Side-chain swaps in a nanobody against a Sorangium DUF7716 protein

The target was a DUF7716 domain-containing protein from Sorangium.

Target sequence: MGTPLLKEVLQNWQKYEPDDDIYVPSGTIVTLDTPVTILPFDRHRPRRFEDLEYILSFEQVRDAIVGLEAQLRRETSAEERLAAVLHYARYDAFIDPQHVSVGRLRE

Starting nanobody, numbered sequentially along the chain: EVQLVESGGGTVQPGGSLRLSCEVSGTTLRIVAMGWDRQAPGKQRELVATIMSKGQTNYADSVKGRFAISRDKDKNTVYLEMNNLKPEDTAVYYCDVNLYDSYSPTSTLSWGQGTQVTVSS

Co-folded model of the target and the binder:
């Protein structure tokens, strides 16, 4: 059960409850290998508590990924999903699909 | 049952302008994106422009600077203003919408029946 890696969460994003929140260890650079803590929404929980920092809810994860896939017209990789989710968390906006071009390097 | 109704197509001379409209009705699902695709005879369907629910826009390279997508925030209506039209813009233009549902974790793409745009001298 523990603290899944963000890669696993993004590969299986559809299985998580929209109202749950994602926390990461405070002060870390977030990567696919970042361990995450998933907690039910709680209006009294601060954005930073103990050694954790809130990054976004699963409703926002869904928006970011669905929005990116709508623009690309294809399923996305965990790397592409990470870029979309972090952009959404930082800017409250959908990532420009030209900025998630990792898949194009395989031509 | 989602319904998409396109209008505004027609025939214009090169350099002309047209404004397409699409009204989306028959759904209470969340709209994540609205947009326009086109398909010319003998060619594959291509994405022309997209406007995201938060207002961000994206365009195919071939139409950047000439086409503008917009949305009426009070309605589920999307517009495509097409300026400086060229013969290669001749195609059937389809309105599209991405919807998603709290009971299904994936979005669905829906399309209209299309409106013809013809650019000829």

All structures and binding outcomes here were computed predictions, and none was checked by experiment.

The first mutant carried S102→R in the binder's CDR3 and, computationally, bound less favorably than the starting design. Serine had only grazed target R62. The mutant could not be placed reliably on the target, so its contacts were unknown, although repulsion between two nearby arginines was one possible cause.

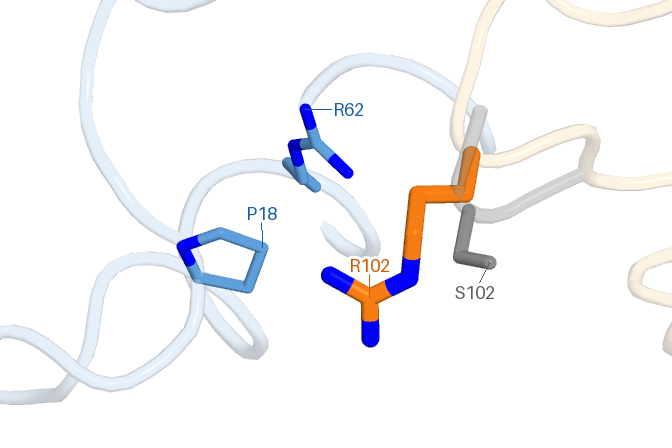
Binder S102→R, overlaid on the earlier pose near target P18 and R62, with the old side chain gray, the new one orange and target residues blue. Only one of the repeated predictions is pictured each time, with dashes for its possible hydrogen bonds; the text follows the consensus of the predictions, so the two can differ.

With S102→G and S107→N together in CDR3, predicted binding appeared diminished relative to the start. The two serines had lightly brushed target R62 and V66, respectively. No dependable pose emerged, and the loss could not be assigned to either swap.

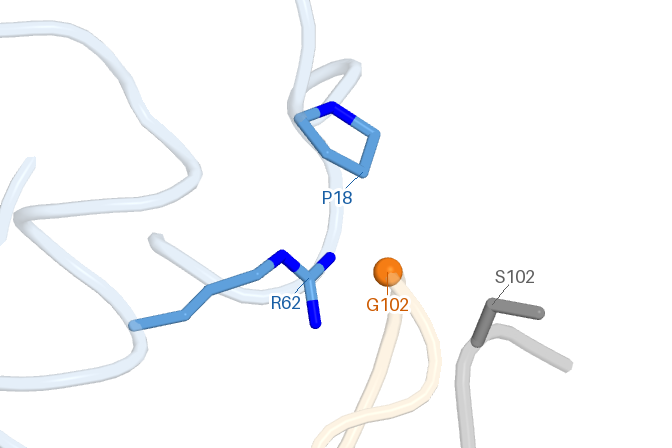
Binder S102→G beside target P18 and R62.

The mutant pairing Q56→N in CDR2 with P105→G in CDR3 was expected to bind more weakly than the start. Binder Q56 had rested against target A93 and F94 and hydrogen-bonded to the F94 backbone, while P105 had lain against target Q14. A shorter amide might have missed that bond, and glycine might have loosened the loop, but the model was too uncertain to tell.

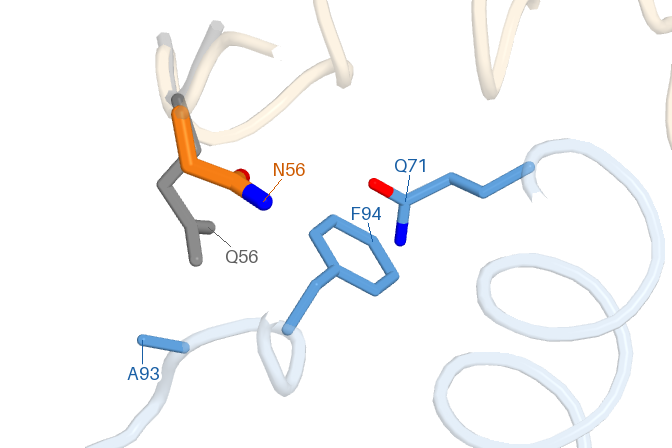
Binder Q56→N, overlaid on the earlier pose, with target Q71, A93 and F94.

Y100→F, placed in CDR3 of the starting design, shifted predicted binding unfavorably. The tyrosine had packed against target V66. Phenylalanine lacked only the hydroxyl, but without a trustworthy pose the contacts offered no explanation.

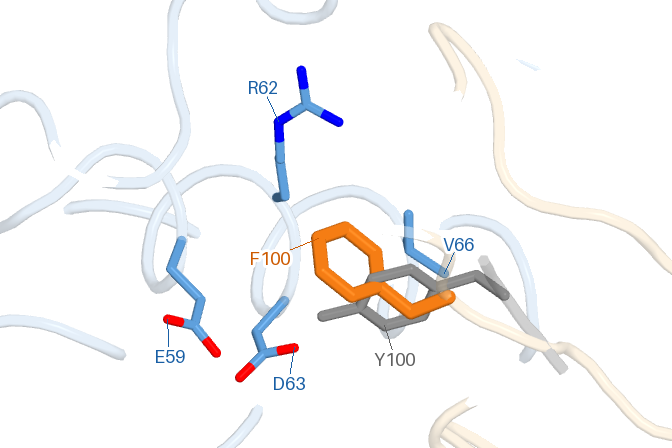
Binder Y100→F among target E59, R62, D63 and V66.

Judged against the start, a CDR3 mutant with S102→K and L109→F had a looser predicted hold. It put a positive charge near target R62 and enlarged the leucine that had leaned on target R73. Either could have hurt, and the new arrangement was unresolved.

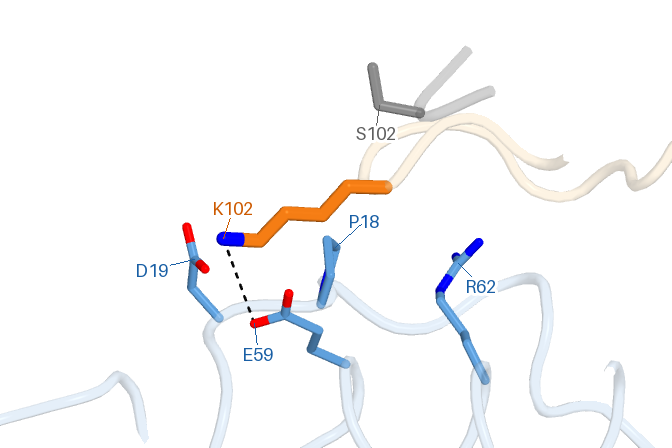
Binder S102→K with target P18, D19, E59 and R62.

Computationally, the binder carrying V32→M in CDR1 bound more favorably than the start. Valine had touched target V66 and F94; methionine kept both and reached G67 as well. Glycine leaves room on a helix surface, which the longer, flexible side chain plausibly filled. Binder K54 also gained a hydrogen bond to the backbone of target D92. This mutant became the best design so far.

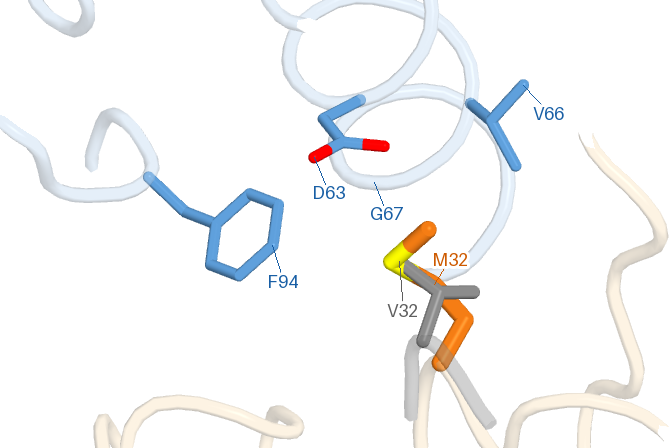
Binder V32→M with target D63, V66, G67 and F94.

When Y100→F was made in this M32 design, predicted binding appeared greatly diminished. Tyrosine had again sat against target V66, and again the mutant had no reliable placement. Removing the hydroxyl alone had now been unfavorable in two backgrounds.

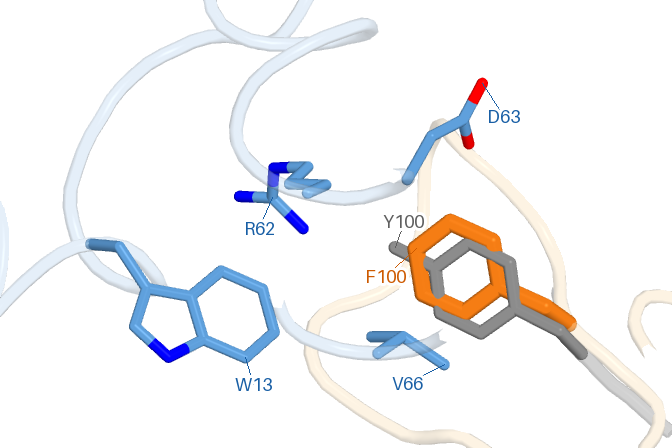
Binder Y100→F with target W13, R62, D63 and V66.

The M52→L mutant, in CDR2, was expected to bind far more weakly than the best design so far. Methionine had spanned target G67, Q71 and F94. Leucine is similarly hydrophobic, so its shorter, branched shape may have been the problem, though no credible pose was available to show it.

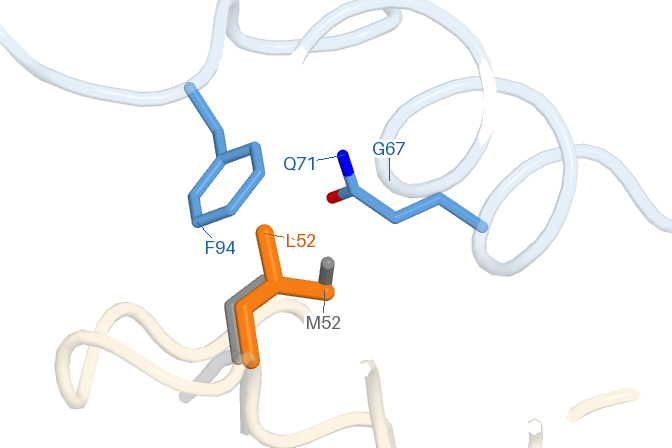
Binder M52→L with target G67, Q71 and F94.

N98→Y and Y100→F, placed together in CDR3 of the M32 design, shifted predicted binding favorably. Asparagine had contacted only target A70, whereas Y98 lay along the helix over V66, E69 and A70. Binder F100 kept target V66 and added W13 and R62, while binder M32 lost its contact with G67.

Since Y100→F alone had done badly in the same background, Y98 evidently made the difference, perhaps by helping to seat the loop so that both rings could pack. N98→Y was not tried alone, so whether phenylalanine itself helped remained open. Both swaps were carried forward.

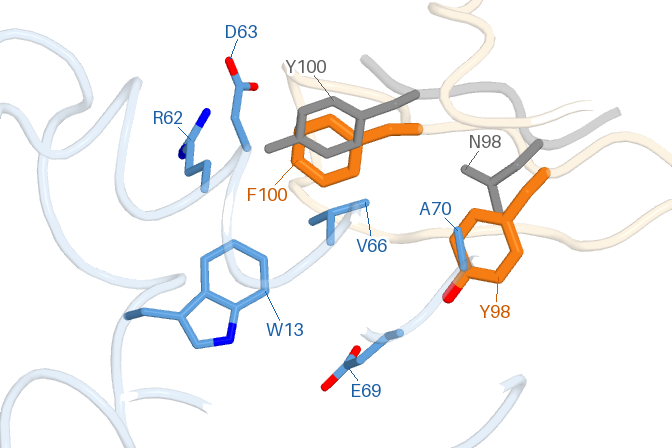
Binder N98→Y and Y100→F with target W13, R62, D63, V66, E69 and A70.

Against this updated design, the S102→R mutant had a much looser predicted hold. S102 had by now formed a backbone hydrogen bond with target R62. Arginine exchanged it for packing and a salt bridge with target E59, and binder M32 regained G67. The added contacts did not explain the drop, though an exposed salt bridge often repays little of the cost of ordering a long side chain.

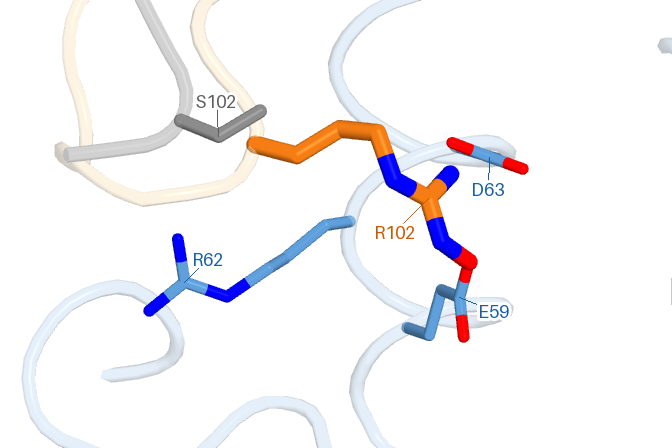
Binder S102→R with target E59, R62 and D63.

Computationally, the binder carrying F100→W bound far less favorably than the best design so far. Tryptophan met the same target residues, W13, R62 and V66, but binder P105 lost a backbone hydrogen bond with target Q14. The larger ring may have nudged the loop aside without finding any new partner.

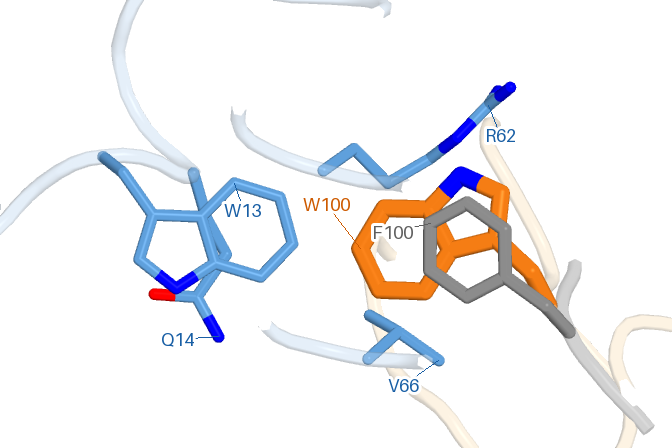
Binder F100→W with target W13, Q14, R62 and V66.

In the presence of R30→K in CDR1, predicted binding appeared enhanced. Both residues formed a salt bridge with target D63, so the contacts gave no clear reason, although lysine's smaller charged group may have fitted more easily. K30 joined M32, Y98 and F100 in the best design so far.

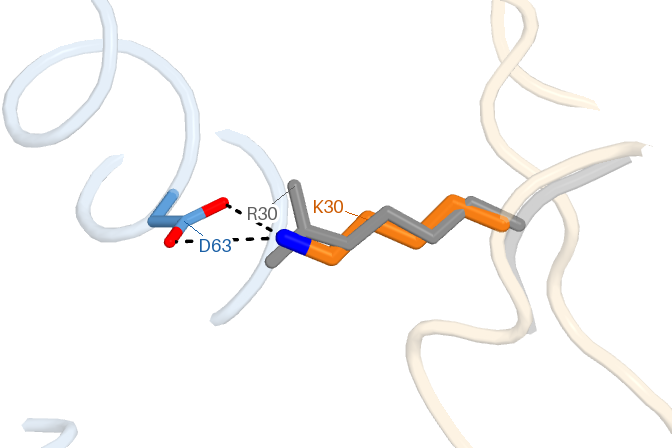
Binder R30→K beside target D63.

The S102→R mutant of this K30 design was expected to bind much more weakly than its parent. This time arginine kept the backbone hydrogen bond with target R62 and formed salt bridges with E59 and D63, and binder Y98 picked up packing against target V66. Across the interface, however, binder K54 lost its hydrogen bonds to target Y88 and the D92 backbone. Accommodating arginine may have disturbed the fit elsewhere.

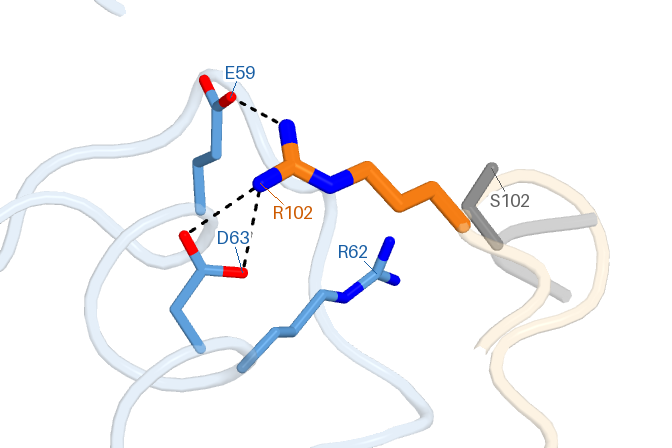
Binder S102→R among target E59, R62 and D63.

M52→N and N58→L, placed together in CDR2 of the best design so far, shifted predicted binding very unfavorably. N52 hydrogen-bonded to target Q71 and still touched Q71 and F94, but no longer reached G67. L58 gave up asparagine's hydrogen bond to Q71 and merely skimmed target Q71 and L72.

Elsewhere, binder A33, L47 and T50 gained contacts with target A70, R73 and Q71, respectively, while binder M32 lost target F94 and binder K54 lost Y88. This suggested a costly drift away from the target's aromatic patch, though neither swap could be blamed alone.

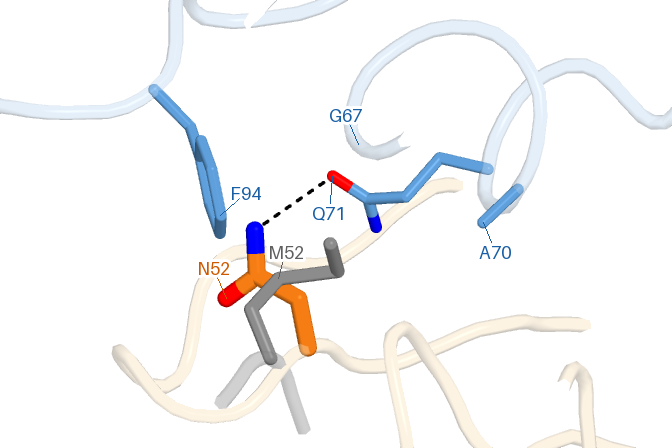
Binder M52→N with target G67, A70, Q71 and F94.

Judged against the best design so far, the P105→V mutant's predicted hold was neither firmer nor looser. Valine preserved proline's contacts with target Q14 and R62 and added W13. A compact nonpolar side chain seemed sufficient at this CDR3 position, and proline stayed.

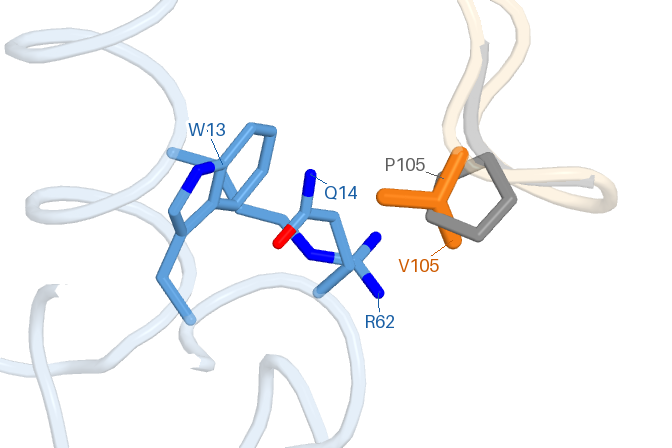
Binder P105→V with target W13, Q14 and R62.

Computationally, the binder carrying A33→L in CDR1 bound comparably to the best design so far. Alanine had scarcely reached target A70, whereas leucine packed against A70 and Q71. There was apparently room for more bulk but no reward for it, and the swap was not kept.

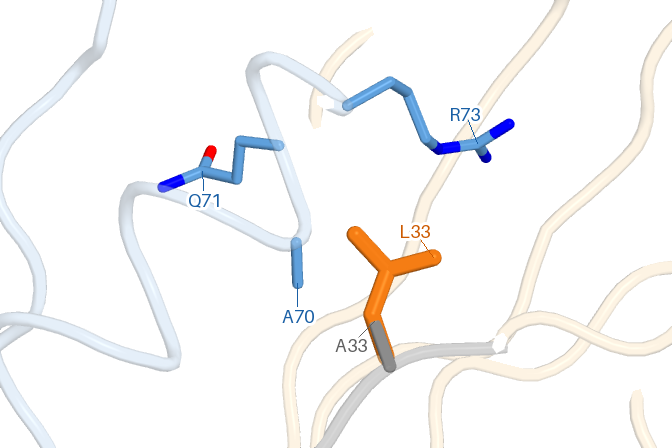
Binder A33→L with target A70, Q71 and R73.

With S53→R in CDR2, predicted binding appeared essentially unaffected. Serine had made glancing contact with target F94; arginine lay against that ring and formed a salt bridge with D63. Binder K30 already paired with D63, which perhaps left little for a second positive charge to gain. Serine was retained.

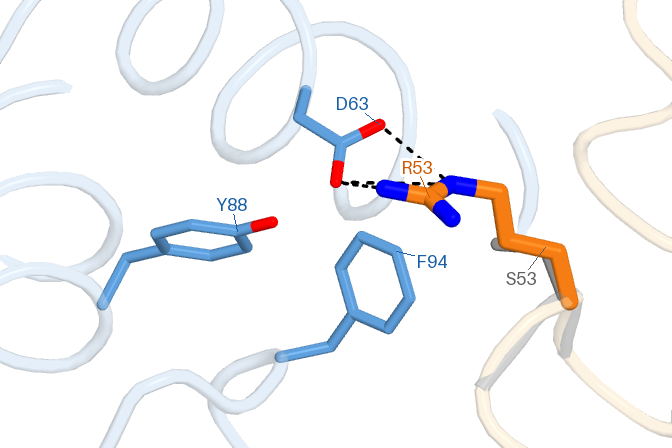
Binder S53→R with target D63, Y88 and F94.

The F100→P mutant was expected to bind far more weakly than the best design so far. It removed the ring that had nestled among target W13, R62 and V66, and no convincing pose remained. Proline also restricts the backbone, so both packing and loop shape may have suffered.

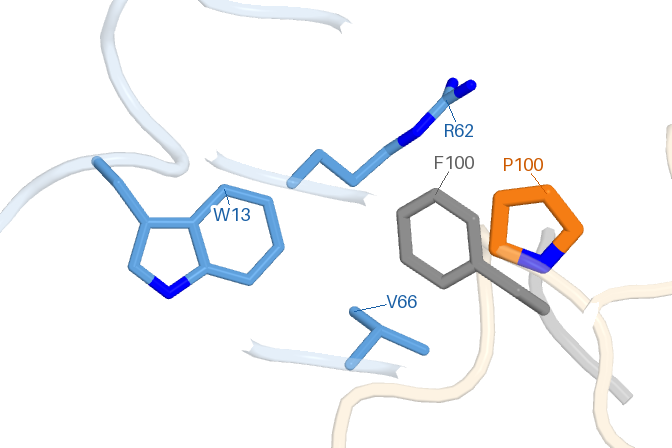
Binder F100→P with target W13, R62 and V66.

Q56→I and Y98→W, placed in the best design so far, shifted predicted binding sharply for the worse. Isoleucine could not supply glutamine's side-chain hydrogen bond to the target F94 backbone, and tryptophan may have been too broad where tyrosine had met target E69 and A70. The pose was uncertain, and the two effects could not be separated.

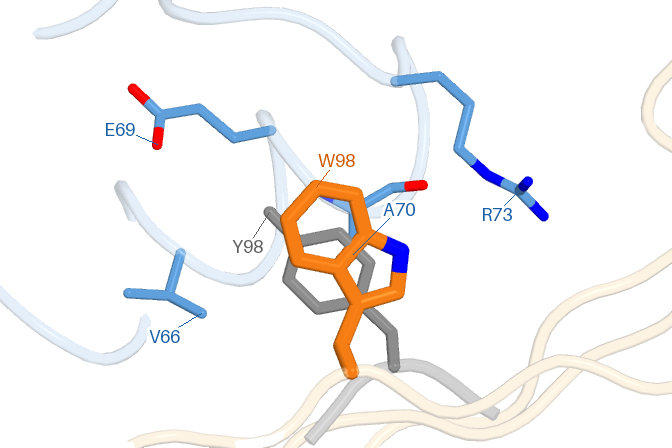
Binder Y98→W with target V66, E69, A70 and R73.

The best design overall carried R30→K, V32→M, N98→Y and Y100→F. Its interface was modelled with confidence, and it was predicted to bind far better than the start.

Final sequence: EVQLVESGGGTVQPGGSLRLSCEVSGTTLKIMAMGWDRQAPGKQRELVATIMSKGQTNYADSVKGRFAISRDKDKNTVYLEMNNLKPEDTAVYYCDVYLFDSYSPTSTLSWGQGTQVTVSS

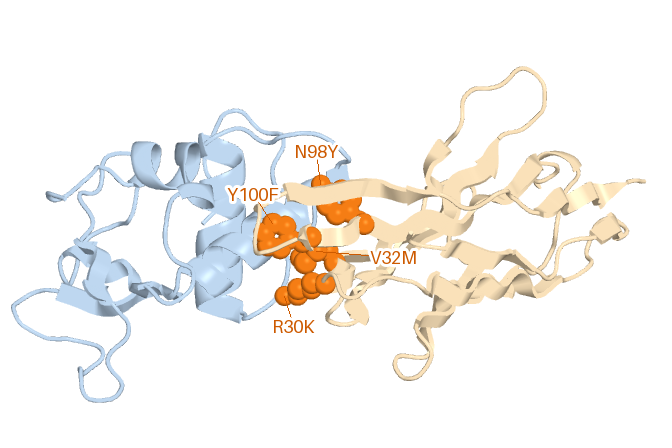
The final complex, with the target pale blue, the binder pale orange and the side chains that differ from the start as orange spheres.

The predictions favored a binder that covered the target helix from R62 to Q71, and the neighboring F94, with well-fitted nonpolar side chains. That meant flexible methionines at binder positions 32 and 52, and tyrosine at 98 together with phenylalanine at 100. Around this core, binder K30 paired with target D63, K54 with target D92 and Y88, and D37 and D96 with target R73, against which binder L109 also packed. Binder Q56 and N58 supplied hydrogen bonds to the target F94 backbone and Q71. Of these surrounding positions, only 30 was varied alone.

The predictions disfavored arginine at binder position 102 even when it made salt bridges, leucine at 52, tryptophan or proline at 100, and phenylalanine at 100 without Y98. Extra contacts at 33, 53 and 105 were tolerated but brought no clear gain, so the models favored preserving the fit of the whole interface over adding contacts at any one site.